# Minibinder design review: a Holdemania massiliensis receiver domain

The target is the Cyclic-phosphate processing Receiver domain-containing protein from Holdemania massiliensis.

Target sequence: MTKQRCLYLDDLRLPQYDSSLKNCKFALAKTVSQAQQFFSENTYDLVSLDYDLGTPQTGYDFCLWLVHQPQAVDLKQIVLHTDSHYGRANMLSLLTWKLPSVPIVIEPHSIQM

Starting binder sequence: MKEDFRKKFKSMSTENVIRGIIDHAAVLKDYLETGKPPPGVDIDLVIKFIIWALEYLKEEAEQ

The two are predicted to dock like this:
């Protein structure tokens, strides 16, 4: 049985049980640089993004880089799991404009972290 | 650009389109209240998202 591969970008949290990610094999990245390295070195079906990473770079900065990667159009889905209204709006608008063919799901991380 | 947004909205649940509108409205509200454009935020794109998402939802409701 082949699981989908998900790049999960979050500096503090681990993937929670939700319907869109529950059967995934995760690569866990805590920084934009680490996520960039993982995405460059591997093939992923999904990415799941936080916004605030505790660093000057954010999930939005990862998205700015991502939209220029030729393999990004092959993603089956991008999940925005941040609780930030600001982060979700900025990432969603950019990804909608620059990766219109890639489905987006907004699934904020569980409030019972 | 508008057609790209419509393609994205068709791939999203109605609930997620509405969340997108709410998120963008919160950004617009903060901008209007503070008068300061946040770094990296394209206010024109924020407004376009809201307008086009509402138009999309209206068209879906009319079908």
């Amino acid at each position: 049985m082949t699981k989908q591969r998900c790049l999960y970008l979050d500096d503090l949290r681990l993937p929670q049980y939700d319907s869109s990610l529950k059967n995934c094999k995760f690569a866990l990245a805590k920084t934009v640089s680490q996520a960039q390295q993982f995405f460059s070195e591997n093939t992923y079906d999904l990415v799941s993004l936080d916004y605030d990473l505790g660093t000057p770079q954010t999930g939005y900065d990862f998205c700015l880089w991502l939209v220029h990667q030729p393999q990004a159009v092959d993603l089956k889905q991008i999940v925005l799991h941040t609780d930030s209204h600001y982060g979700r709006a900025n990432m969603l608008s950019l990804l909608t404009w620059k990766l219109p063919s890639v489905p987006i799901v907004i699934e904020p991380h569980s409030i019972q972290m | 650009m508008k057609e790209d947004f419509r393609k994205k909205f068709k791939s999203m649940s109605t609930e997620n389109v509405i969340r997108g509108i709410i998120d963008h409205a919160a950004v617009l509200k903060d901008y209007l209240e503070t008068g300061k454009p946040p770094p990296g935020v394209d206010i024109d794109l924020v407004i376009k998202f809201i307008i086009w998402a509402l138009e999309y939802l209206k068209e879906e409701a009319e079908q």

Every structure and every effect on binding described here is a computational prediction rather than a measurement.

## Round 1

When methionine 1 to phenylalanine is introduced into the starting binder, predicted binding declines. Met1, in the binder's terminal loop, rests against the target's Trp97. The variant cannot be placed reliably on the target, but a rigid ring may adapt to Trp97 less well than flexible methionine. Met1 stays.

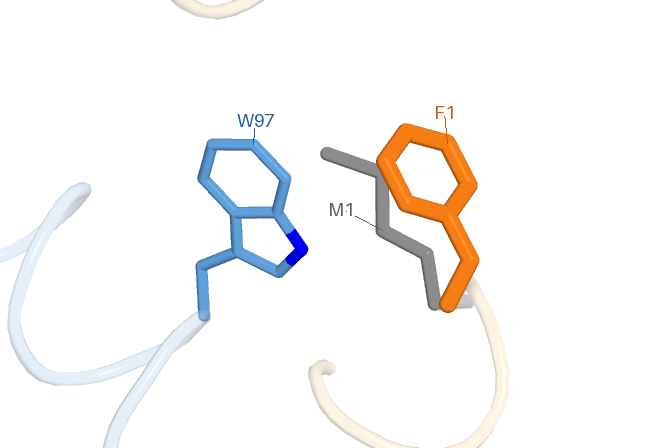
Methionine 1 to phenylalanine beside target Trp97, with the old side chain gray, the new one orange and the target blue. Each close-up shows one of several predicted models, with close polar atoms joined by dashes; some don't hold up in repeat predictions, and the text doesn't count them.

## Round 2

The variant combining aspartate 4 to methionine with phenylalanine 5 to tyrosine has lower predicted affinity than the start. In the binder's first helix, Asp4 lies against target Pro100, and Phe5 against target Thr96 and Trp97. One mutation removes a charge and the other adds a hydroxyl, but with the resulting pose uncertain, neither can be singled out. Both are dropped.

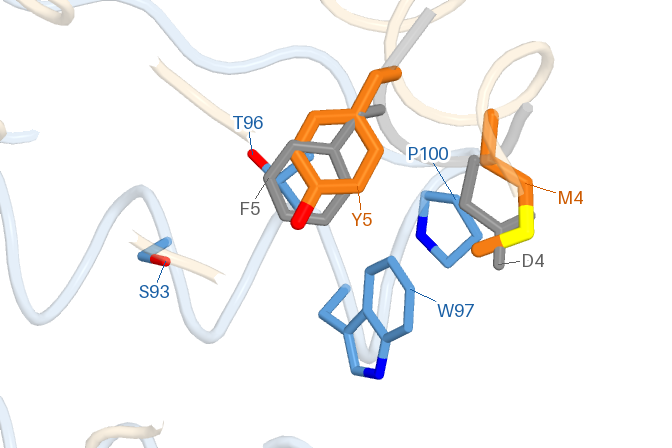
Aspartate 4 to methionine and phenylalanine 5 to tyrosine, with target Thr96, Trp97 and Pro100.

## Round 3

Upon mutation of glycine 20 to leucine, the complex is predicted to form less readily. Gly20, in the binder's second helix, only grazes the target's Leu92 and Ile106. No dependable pose emerges with leucine, possibly because there is too little room for its branched side chain. Gly20 remains.

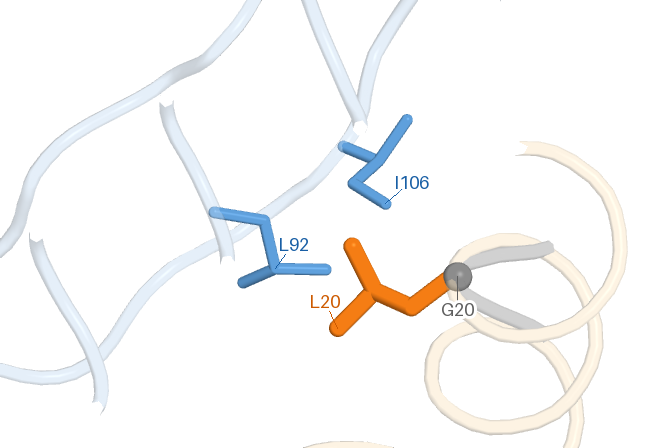
Glycine 20 to leucine, overlaid on the earlier design's pose, with target Leu92 and Ile106.

## Round 4

The serine 11 to glutamine variant's predicted affinity increases. Ser11, in the binder's first helix, contacts the target's Pro103. The longer glutamine keeps that contact and adds a hydrogen bond to the backbone of target Ser101. Elsewhere, the backbone of binder Pro39 gains a hydrogen bond to target Tyr86. Glutamine's reach toward the target loop may help, though neither new bond is necessarily the cause. Gln11 is carried forward.

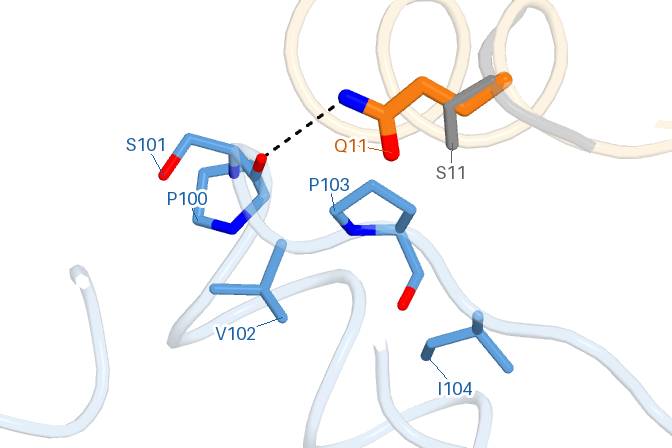
Serine 11 to glutamine, with the target stretch from Pro100 to Ile104.

## Round 5

With glutamine 11 to histidine and asparagine 16 to phenylalanine in place, the binder is expected to grip far more loosely than the best design so far. Binder Gln11 hydrogen-bonds to the target backbone at Ser101, and Asn16, in the second helix, does so at target Ile106. Both amides give way to rings, and phenylalanine cannot supply such a bond. The variant's placement is unreliable, each mutation's share is unknown, and neither is kept.

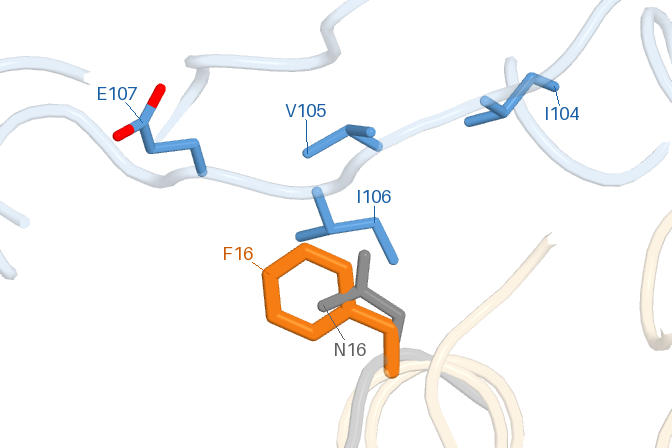
Asparagine 16 to phenylalanine, overlaid on the earlier design's pose, with target Ile104 through Glu107.

## Round 6

When asparagine 16 to isoleucine is introduced into the best design so far, predicted binding declines sharply. Isoleucine might preserve the binder's packing against target Ile106, but its side chain cannot hydrogen-bond to that residue's backbone. Although no trustworthy pose results, this single mutation suggests that the target strand needs a polar partner here. Asn16 stays.

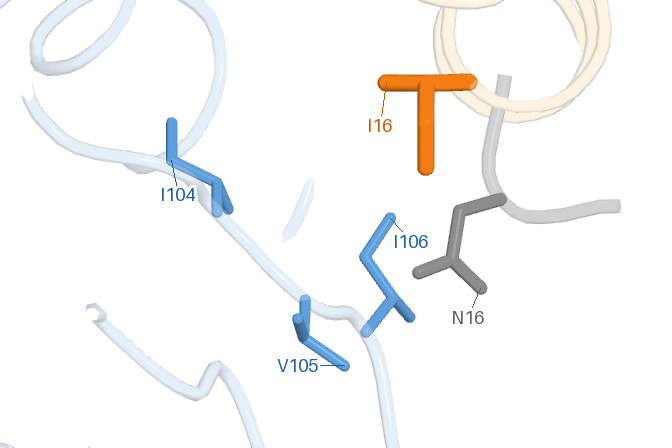
Asparagine 16 to isoleucine, with target Ile104, Val105 and Ile106.

## Round 7

For phenylalanine 5 to asparagine with aspartate 23 to asparagine, modelled affinity is lower than for the best design so far. Binder Phe5 covers target Thr96 and Trp97. Asp23, in the binder's second helix, hydrogen-bonds to target His85, forms a salt bridge with Arg88 and touches Ala89. Losing either the ring or the negative charge could be costly, and the uncertain pose does not distinguish them. Both mutations are discarded.

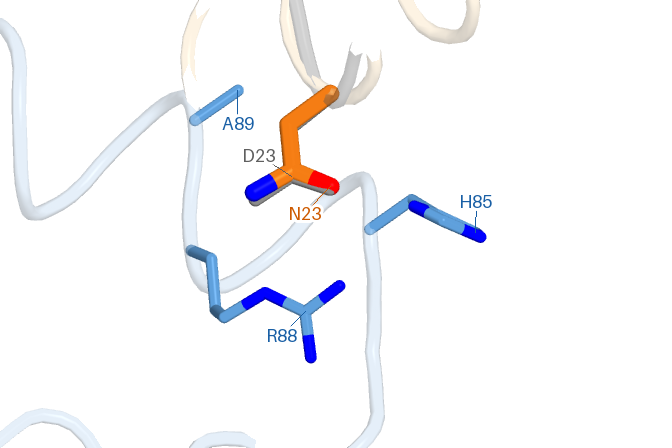
Aspartate 23 to asparagine, overlaid on the earlier design's pose, with target His85, Arg88 and Ala89.

## Round 8

Upon mutation of lysine 7 to arginine, the complex is predicted to form about as readily. Lys7, in the binder's first helix, leans on target Ser101, whereas arginine makes no lasting contact. Binder Gln11 also loses its hydrogen bond to Ser101, which suggests that neither interaction is essential. Lys7 is retained.

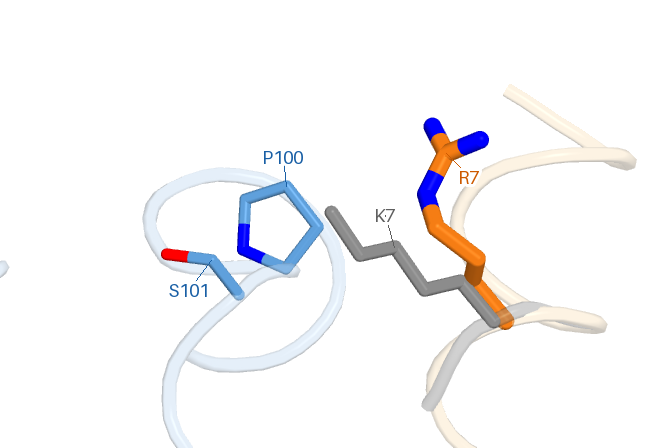
Lysine 7 to arginine, with target Pro100 and Ser101.

## Round 9

The valine 27 to isoleucine variant's computed affinity decreases. Val27, in the binder's second helix, sits against target Tyr86, and isoleucine reaches target Ala89 as well. However, binder His24 loses contact with target Leu92, and binder Ala26 with target His85. The extra carbon may win a local contact at the expense of how the whole helix fits. Val27 stays.

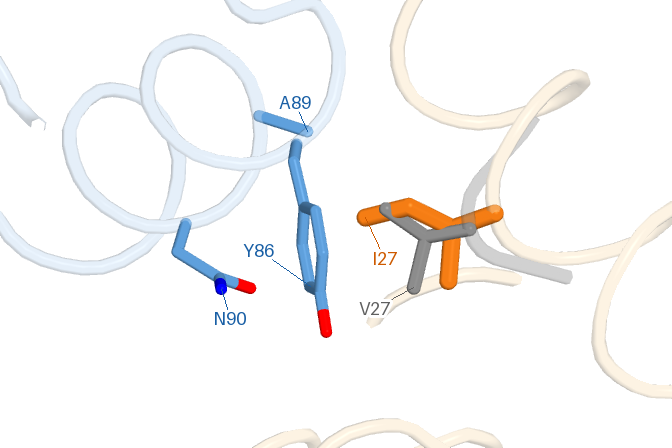
Valine 27 to isoleucine, with target Tyr86, Ala89 and Asn90.

## Round 10

Once aspartate 4 to glutamine is made, the binder is expected to hold about as tightly as the best design so far. Either side chain rests on the target's Pro100, so this contact does not seem to need a negative charge. Asp4 remains.

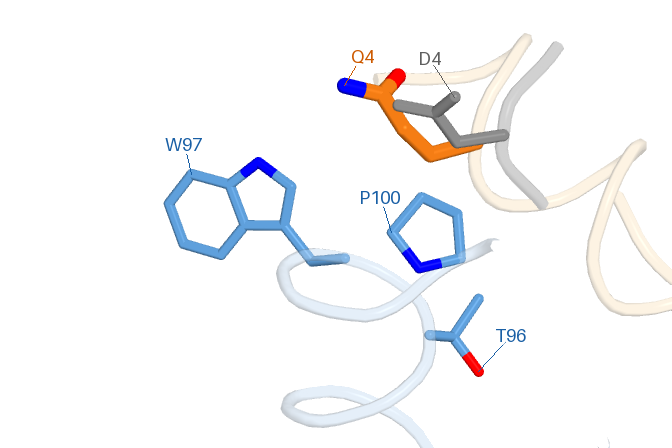
Aspartate 4 to glutamine, with target Thr96, Trp97 and Pro100.

## Round 11

When lysine 8 to tryptophan and aspartate 23 to histidine are introduced together, predicted binding falls steeply. Lys8, in the binder's first helix, contacts target Thr96, Pro100 and Ile104 and hydrogen-bonds to the target backbone at Leu99 and Val102. Tryptophan may be too bulky there, while histidine gives up the salt bridge to target Arg88. Without a reliable pose, either or both could be responsible. Neither is kept.

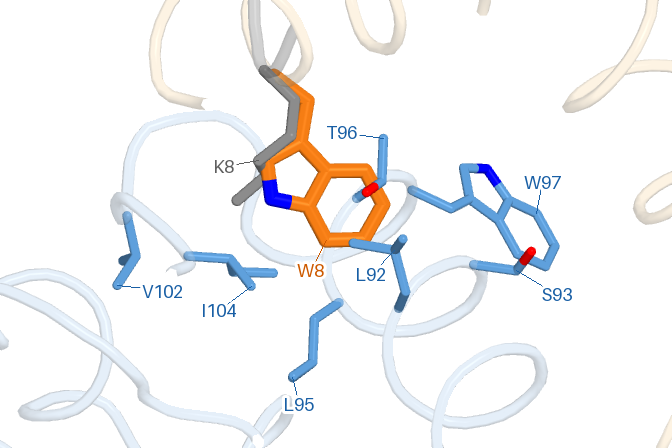
Lysine 8 to tryptophan, overlaid on the earlier design's pose, with target residues including Thr96, Val102 and Ile104.

## Round 12

Pairing phenylalanine 5 to methionine with proline 38 to tryptophan gives much lower predicted affinity than the best design so far. The first removes the binder's ring from target Thr96 and Trp97. The second replaces a compact, rigid binder loop residue lying against target Tyr86. The variant has no convincing placement, so the contacts cannot settle the cause. Phe5 and Pro38 stay.

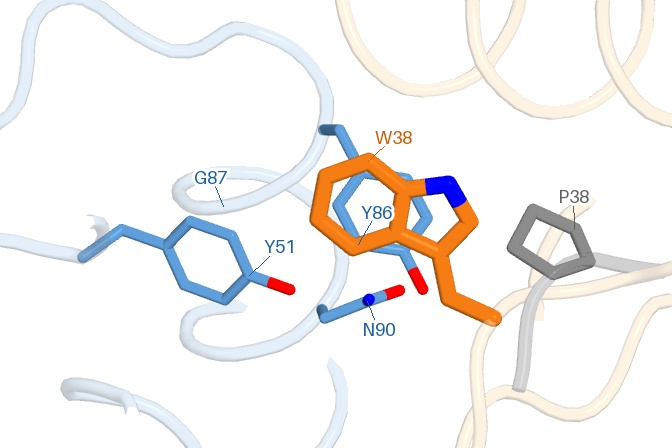
Proline 38 to tryptophan, overlaid on the earlier design's pose, with target Tyr51, Tyr86, Gly87 and Asn90.

## Round 13

Upon mutation of lysine 8 to isoleucine and proline 39 to tryptophan, the modelled complex forms less readily. Binder Ile8 still meets target Thr96 and Pro100 but loses Ile104 and the backbone hydrogen bonds. In the binder's loop, Trp39 merely brushes target Tyr86, to which the Pro39 backbone was bonded. Binder Lys7 and Gln11 also let go of target Ser101, while binder His24 gains packing against target Ser93. Lost hydrogen bonding is a plausible cause, though neither mutation is isolated. Both are dropped.

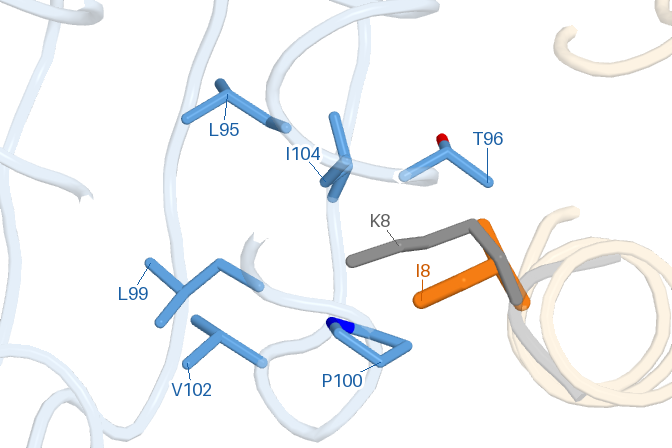
Lysine 8 to isoleucine, with target residues including Thr96, Leu99, Pro100 and Val102.

## Round 14

The lysine 7 to glutamate variant's predicted affinity is roughly maintained. Binder Glu7 leaves target Ser101 and only skims Pro100, and binder Gln11 again loses its bond to Ser101. With both arginine and glutamate tolerated, charge appears to matter little here. Lys7 stays.

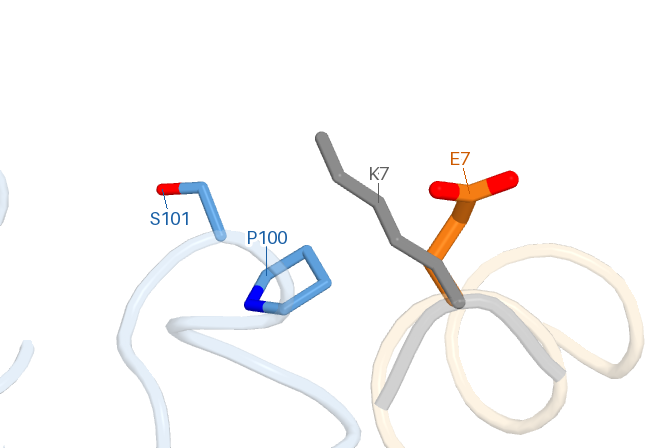
Lysine 7 to glutamate, with target Pro100 and Ser101.

## Round 15

Once lysine 8 to glutamine is made, the binder is predicted to grip far more tightly than the best design so far. Lysine hydrogen-bonds to the target backbone at Leu99 and Val102, whereas glutamine does so at Val102 and Ile104. Packing against target Thr96 and Ile104 persists, with Pro103 replacing Pro100. Binder Gln11 moves its backbone bond from target Ser101 to Pro100.

Lysine's side chain can only donate hydrogen bonds, while an amide both donates and accepts. That probably suits the exposed backbone where the target's loop becomes a strand. Gln8 is carried forward.

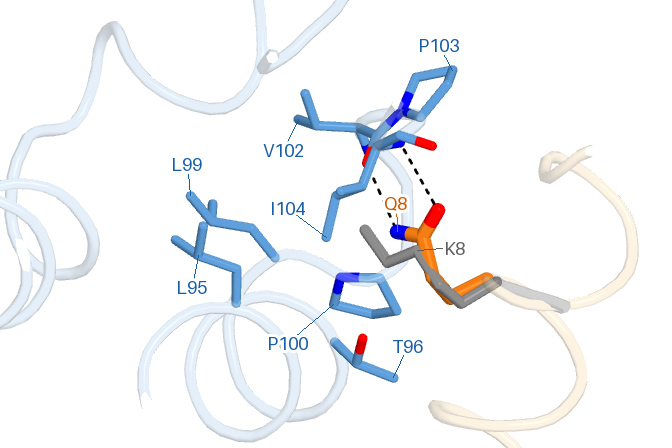
Lysine 8 to glutamine, with target residues including Thr96, Val102, Pro103 and Ile104.

## Round 16

The variant with arginine 19 to glutamine and alanine 26 to isoleucine has higher predicted affinity than the best design so far. Both positions lie in the binder's second helix and keep their partners, target Ile106 and His85 respectively. Arg19 sits near target Arg88 in the starting design, so glutamine may relieve repulsion, while isoleucine may offer His85 more surface. The credit cannot be divided, and both are carried forward.

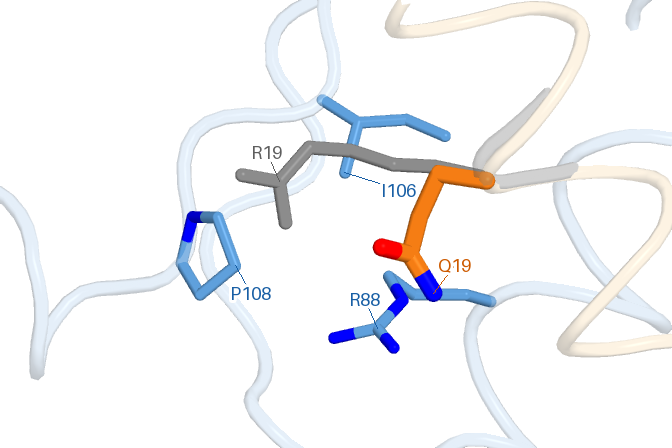
Arginine 19 to glutamine, with target Arg88, Ile106 and Pro108.

## Round 17

When aspartate 23 to phenylalanine and valine 41 to histidine are introduced, predicted binding declines. Binder Phe23 lies against target Arg88, Ala89 and Ile106 but forfeits the salt bridge and the hydrogen bond to His85. Binder Gln19 also loses its contact with Ile106. In the binder's loop, Val41 scarcely reaches target Asn90, whereas His41 contacts both Asn90 and Tyr86 and bonds to the latter's backbone. The losses at position 23 may outweigh those gains, though neither mutation is tested alone. Both are discarded.

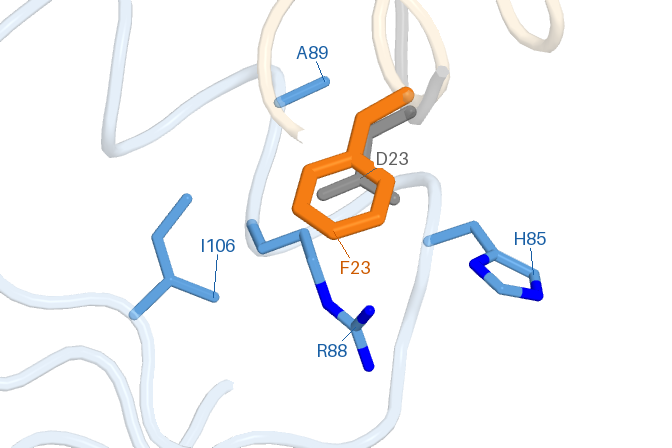
Aspartate 23 to phenylalanine, with target His85, Arg88, Ala89 and Ile106.

## The best design and what the target favors

The best design overall comes from round 16 and differs from the start by Gln8, Gln11, Gln19 and Ile26. Its predicted binding is far better, and its interface is modelled with confidence.

Final binder sequence: MKEDFRKQFKQMSTENVIQGIIDHAIVLKDYLETGKPPPGVDIDLVIKFIIWALEYLKEEAEQ

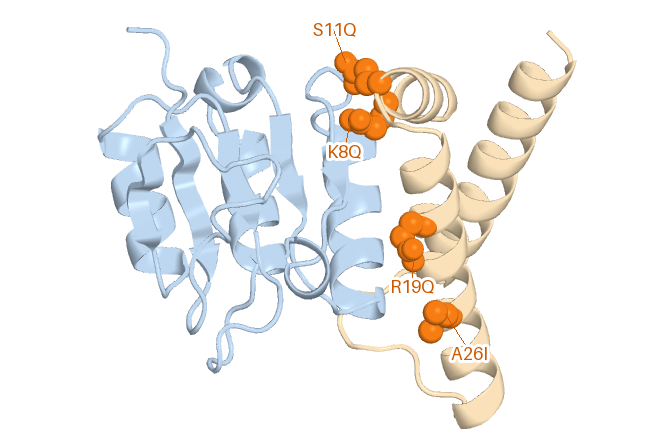
The whole final complex, with the target pale blue, the binder pale orange and side chains that differ from the start as orange spheres.

The predictions favor neutral amides facing the target backbone from Pro100 to Ile106. Binder Gln8 bonds to target Val102 and Ile104, Gln11 to target Pro100, and Asn16 to target Ile106. Single mutations support all three choices, most strongly at positions 8 and 16.

Along the target's helical face, they favor binder Asp23 paired with target His85 and Arg88, although every replacement of it comes with a second mutation. The final model also has binder His24 hydrogen-bonding to target Ala89 and Ser93, and binder Asp30 to target Tyr86, neither tested by mutation. Nonpolar binder residues surround these bonds: Met1 and Phe5 on target Trp97, Met12 and Phe49 on target Leu92, Ile26 on target His85, and Val27 and Pro38 on target Tyr86.

Binder positions 4 and 7 appear tolerant of charge changes. The predictions argue against extra bulk at positions 20 and 27, phenylalanine at position 1, and above all trading the hydrogen-bonding side chains at positions 8, 16 and 23 for hydrophobic or aromatic ones.